Biochemist: The target is VirK protein: MPRLAPAALVATLFCTCALPAWASASLNTRAQVLAALKAGDDVSLSTDLSRCTPEQGTPPSQTRGGRHIDAYRITEDGTAAFSGSHFTVANDGKPIQQFMRYQLGADGSVRFTTYMYDLPGLQQRGPMLAYQCAINQGIRFHAD

The starting nanobody, numbered sequentially along its chain, is: EVQLVESGGGLVQAGGSLRLSCVASGITISNLQVAWYRQPPGNERDWVATILDDKLYYADSVKGRFTVSRDNAKNTLYLQMNSLEPEDTATYYCWDLDWLIWGQGTLVTVSS

Modelled complex:
């Protein structure tokens, strides 16, 4: 006579691994941005130029983008300066090097400037474009 | 392949008028952020005019003299240049904001 063994309740051990809180936390003030950078947190930004004011000679734009902040410095006037570069292909199929500069002022303003250069000689491709943004006005910061 | 072709440049006396055309192919022009730029001889390229969200924008140096317009049926951006001055002498380019230049532009020479 085969006896059916009682079904062992397999207690599924839910590892209560709280998923790391990898959700981005918004940084809404200069103080929060600097605190995160100084703590060595991963800080990123997103850009929406339609919410910035073009400087004289710069056309308005609806360009959106984003990047991580890999390095920064604080200048004597309290500006937090950081930059990035993007090796990419323009719509005409030619390789270019784009540089972006961000200057976070003591008042929470963020000046965004971008330069494009042709390769290989790094001859400037068009004018510098410059936009006056601010935290949560065209540029948003996040800590991961 | 996306292409932008400028045409309509030439030699004109001061006070005269020209209309430049920028014809798009490979993409619908209303899906681009195309603007007019110019490069005077020996100088850097300057922005001139654009249409963005059906609003017209002009550099201060050309306001009241130049008019930008778009004809979506012809996939074409126009620059009407009136009351031309010698300082308007330049090669004129239509560009998208991804820095697309097609061809060599179109040369406008304004003689006094």

Structural biologist: Every structure and outcome here comes from computed predictions of the interface, not from measurement.

Biochemist: What does Leu32Asp do in the binder's CDR1?

Structural biologist: It scores above the starting design and becomes the baseline. Neither side chain keeps a contact with VirK, but the pose shifts. Binder Trp47 gains contact and a backbone-to-backbone hydrogen bond with target Gly57, and binder Asp98's backbone bonds to target Asn91. Meanwhile binder Gln33 loses target Gln62, and binder Leu52 loses target Pro60. The benefit seems indirect.

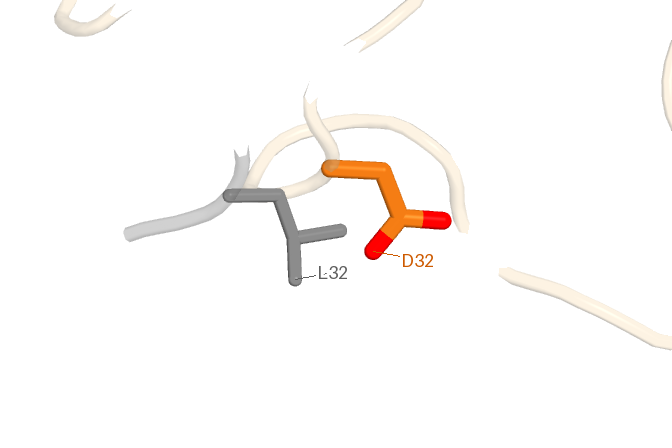
Leu32Asp, with the old side chain gray and the new one orange; target residues, blue in these close-ups, are too distant to be drawn. In every panel, a dashed line is a polar contact in that particular model; a bond that most other predictions lack is treated as absent in the text.

Biochemist: And Leu56Thr, in CDR2?

Structural biologist: That variant scores far below the baseline. Neither leucine nor threonine consistently reaches the target, so the contacts don't explain the drop. Leucine stays.

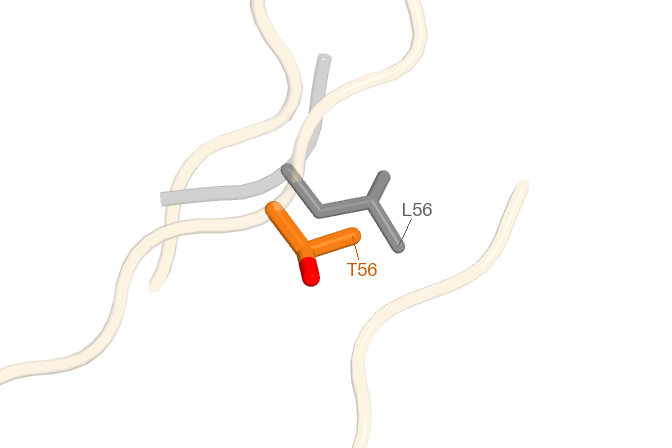
Leu56Thr, with no target residue near enough to draw.

Biochemist: How about Asp54Gly in the same loop?

Structural biologist: It scores above the baseline and is carried forward. Position 54 has no lasting target contact either way, but binder Leu52 regains target Pro60. Glycine allows unusual backbone angles, which may help the loop settle.

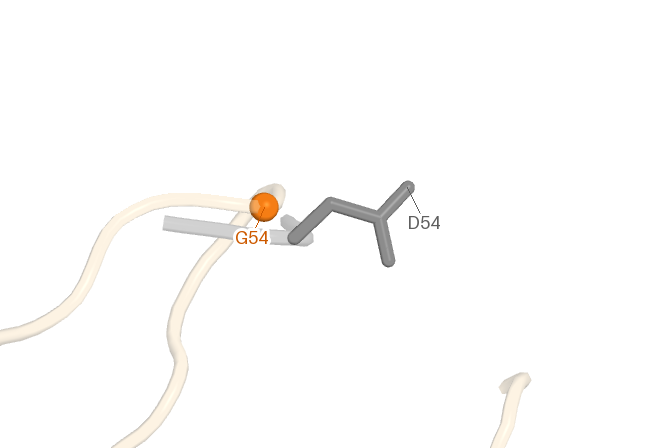
Asp54Gly, with no target residue in range.

Biochemist: What happens with Gln33Glu in CDR1?

Structural biologist: The swap scores below the baseline, so glutamine remains. Neither residue holds on to VirK in this pose, but binder Thr50 loses contact with target Pro60. A second negative charge beside binder Asp32 might disturb the loop.

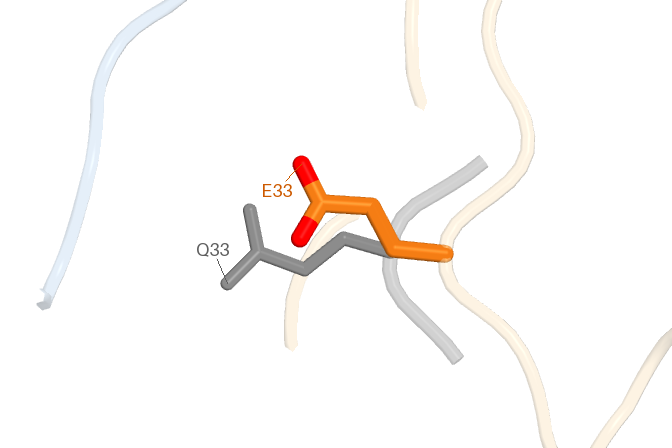
Gln33Glu, with no target residue close enough to show.

Biochemist: How does Leu52Tyr fare in CDR2?

Structural biologist: Far below the baseline. The leucine lies against Pro60, Ser61 and Gln62 in a target loop. With tyrosine, the complex can't be modelled reliably, so its contacts are unknown. The ring may be too bulky there.

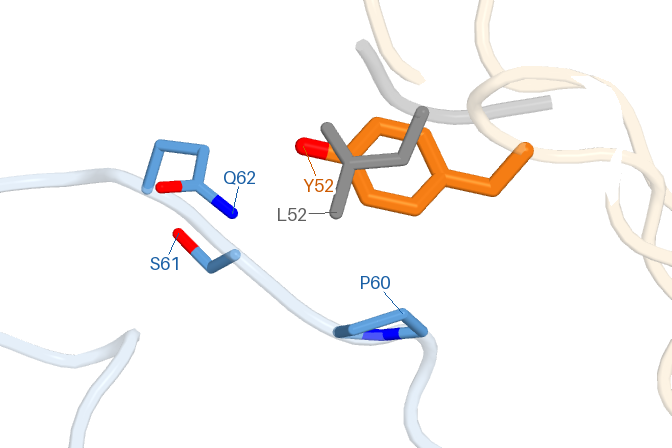
Leu52Tyr beside target Pro60, Ser61 and Gln62.

Biochemist: What about Leu100Val in CDR3?

Structural biologist: This one scores far below the baseline. Leucine rests against target Met116 and Arg125, and its backbone hydrogen-bonds to that arginine. The valine variant yields no dependable binding arrangement. Valine is also hydrophobic, but shorter and branched nearer the backbone, so reach or shape probably matters.

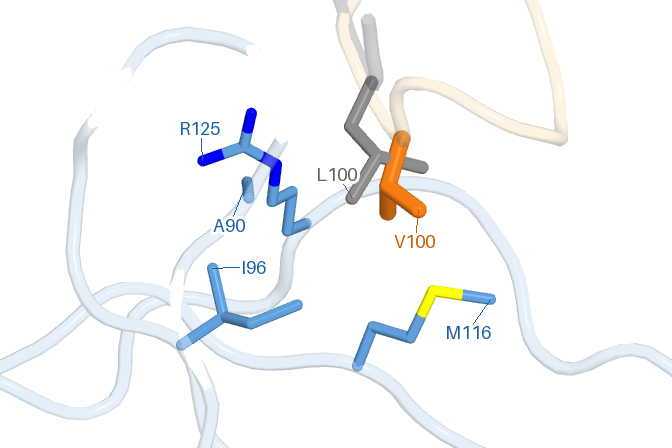
Leu100Val with target Ala90, Ile96, Met116 and Arg125.

Biochemist: And Asp98Phe, also in CDR3?

Structural biologist: It comes in below the baseline. The backbone hydrogen bond to target Asn91 survives, and the ring adds contact with that residue, but binder Thr50 loses target Pro60. An oily ring may be a poor partner for a polar asparagine.

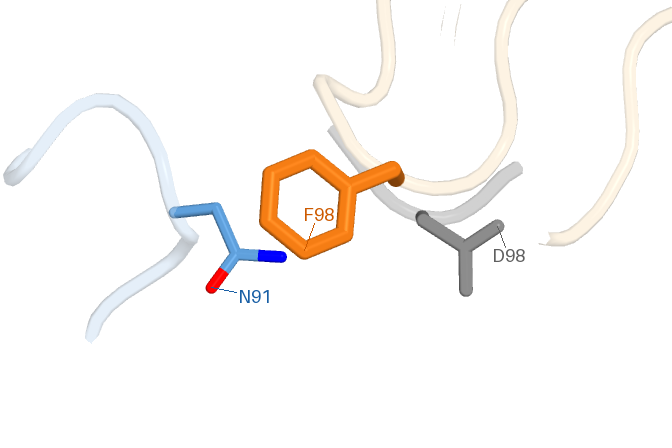
Asp98Phe next to target Asn91.

Biochemist: What does Asp98Glu give?

Structural biologist: It scores about level with the baseline, which keeps aspartate. Both acids bond to target Asn91 through their backbone, which may be why the extra methylene makes little difference.

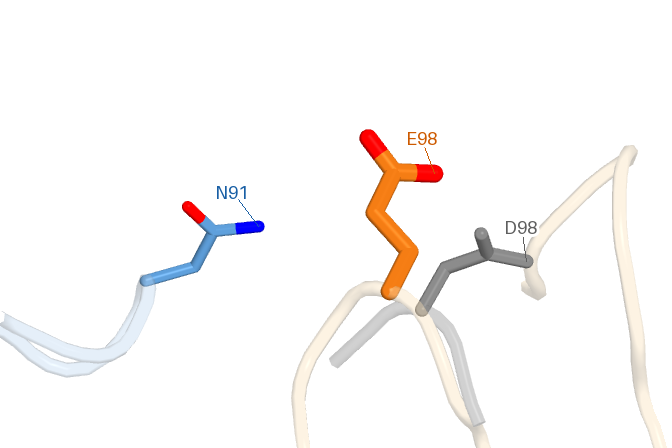
Asp98Glu next to target Asn91.

Biochemist: What about its neighbor, with Leu97Phe?

Structural biologist: Phenylalanine scores above the baseline, and this variant takes over. Leucine had no persistent target contact in the previous baseline, whereas the ring meets target Pro59 and Leu129, plausibly bridging two nonpolar surfaces. Binder Gln33 also gains a hydrogen bond to the backbone of target Pro60, though binder Trp47 loses its bond to target Gly57.

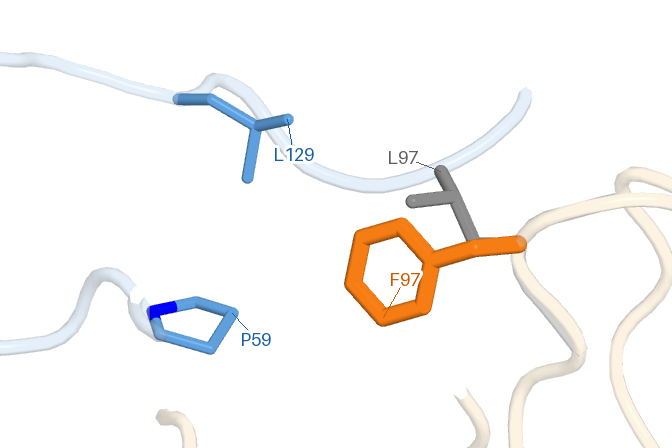
Leu97Phe with target Pro59 and Leu129.

Biochemist: How does Asp53Ala do in CDR2?

Structural biologist: Its score is essentially unchanged from the baseline, so aspartate stays. Both residues only graze target Gln62, suggesting that the carboxylate contributes little.

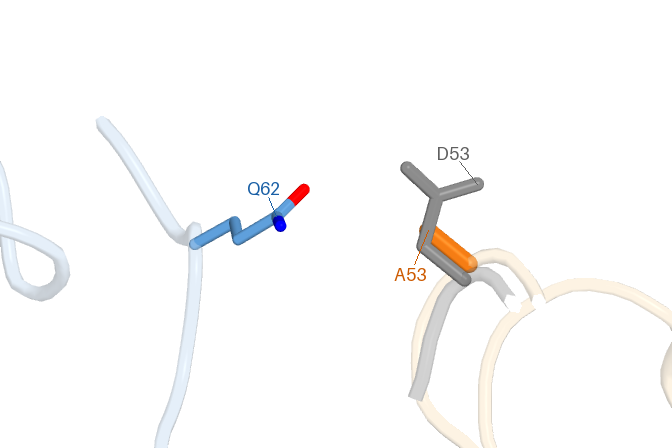
Asp53Ala near target Gln62.

Biochemist: And Leu52Arg?

Structural biologist: Arginine scores far below the baseline. Where leucine spans target Pro60, Ser61 and Gln62, arginine lies against Ser61 and hydrogen-bonds to Pro60's backbone. Binder Gln33 loses its own bond to that backbone, and binder Thr50 loses target Pro59. The new bond apparently can't make up for the lost fit.

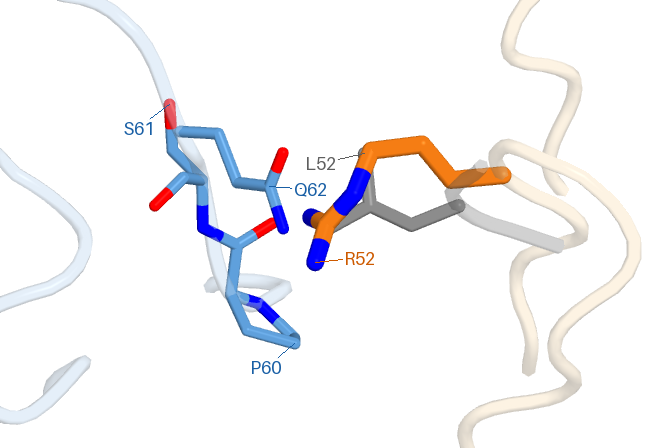
Leu52Arg beside target Pro60, Ser61 and Gln62.

Biochemist: What comes of Thr50Phe, earlier in CDR2?

Structural biologist: The score falls far below the baseline. The small threonine sits against target Pro59, and with phenylalanine the prediction can't place the nanobody with any certainty. There may be no room for a ring.

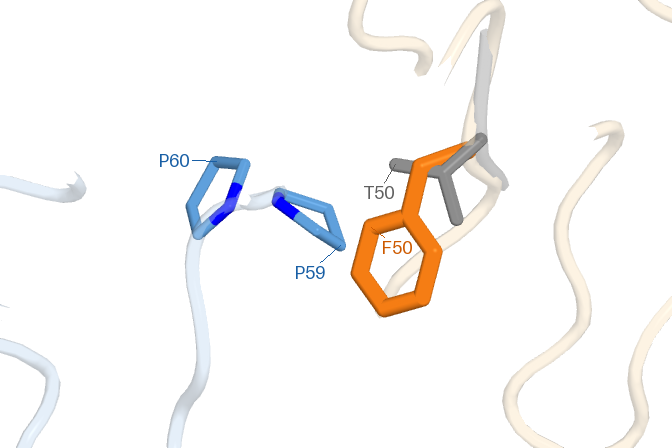
Thr50Phe with target Pro59 and Pro60.

Biochemist: Where does Leu52Asp land?

Structural biologist: Below the baseline. Leucine's three-residue contact dwindles to a brush with target Gln62. Binder Gln33 again loses its bond to target Pro60, and binder Thr50 its contact with target Pro59. A short, charged group seems ill suited to covering a proline ring.

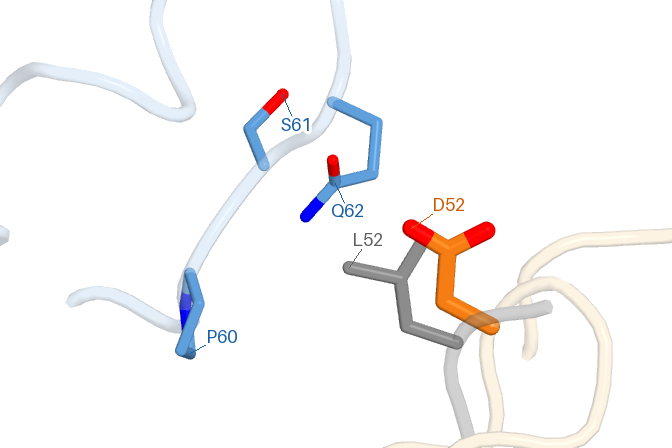
Leu52Asp beside target Pro60, Ser61 and Gln62.

Biochemist: And Leu52Val?

Structural biologist: Valine also scores below the baseline. It keeps target Gln62 but gives up Pro60 and Ser61, and binder Gln33 and Thr50 lose the same contacts as with aspartate. Being hydrophobic appears insufficient without leucine's length.

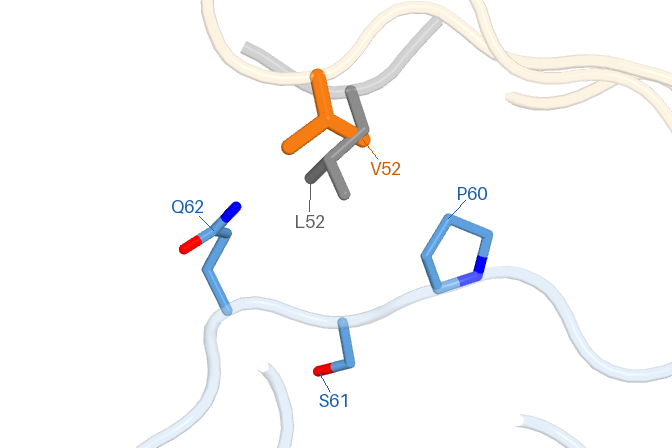
Leu52Val beside target Pro60, Ser61 and Gln62.

Biochemist: What does Leu52Asn do?

Structural biologist: It drops far below the baseline. Asparagine resembles leucine in outline but is polar, and it only skims target Pro60 instead of covering Pro60 through Gln62. The contacts don't explain why it fares worse than aspartate.

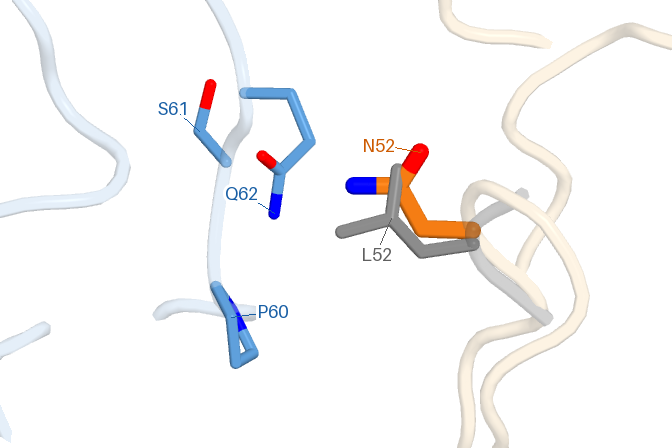
Leu52Asn beside target Pro60, Ser61 and Gln62.

Biochemist: How about Leu52Phe?

Structural biologist: That scores far below the baseline too, and leucine stays. Of leucine's three target partners, the ring keeps only Gln62. Taken together, the swaps here suggest that this spot needs both leucine's shape and its nonpolar character.

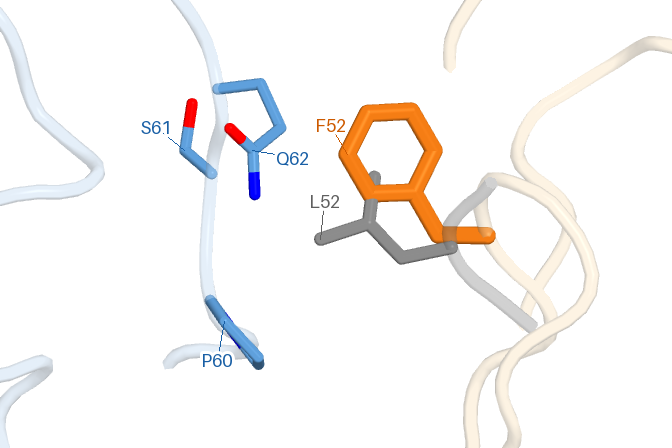
Leu52Phe beside target Pro60, Ser61 and Gln62.

Biochemist: Which design is best overall?

Structural biologist: The one carrying Leu32Asp, Asp54Gly and Leu97Phe. It scores far above the start, and its interface is predicted with confidence. Its sequence is: EVQLVESGGGLVQAGGSLRLSCVASGITISNDQVAWYRQPPGNERDWVATILDGKLYYADSVKGRFTVSRDNAKNTLYLQMNSLEPEDTATYYCWDFDWLIWGQGTLVTVSS

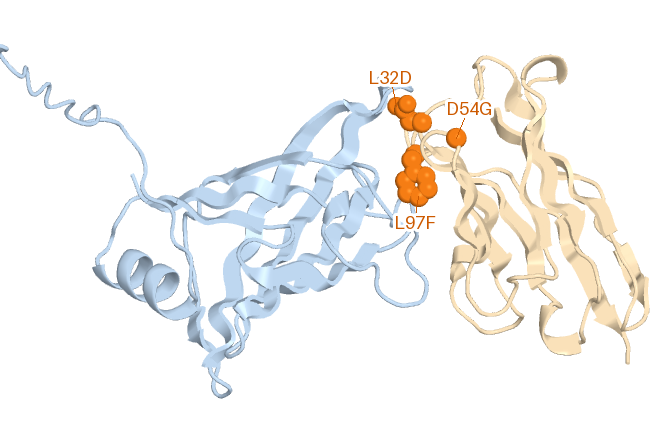
The whole final complex, with the target pale blue, the binder pale orange and side chains that differ from the start as orange spheres.

Biochemist: So what does VirK want from a binder?

Structural biologist: The predictions favor close, mostly nonpolar coverage of the target loop from Gly57 to Gln62. On the binder, that means leucine at 52, a small residue like threonine at 50, and phenylalanine at 97, which also reaches target Leu129. Binder Trp47 and Tyr57 add aromatic contact with that loop, and binder Gln33 hydrogen-bonds to its backbone.

Elsewhere, binder Leu100 meets target Met116 and bonds through its backbone to target Arg125, while the binder's 98 backbone bonds to target Asn91, with either acid tolerated. Binder Trp99 also contacts that asparagine, and binder Tyr37, Trp95 and Trp102 cover the target's Gly126 and Pro127 stretch, though no variant tests these aromatics. Away from direct contact, the predictions prefer binder Asp32, Gly54 and Leu56.

They disfavor phenylalanine at binder positions 50 and 98, valine at 100, glutamate at 33, threonine at 56, and every aromatic, polar, charged or shorter replacement tried at 52.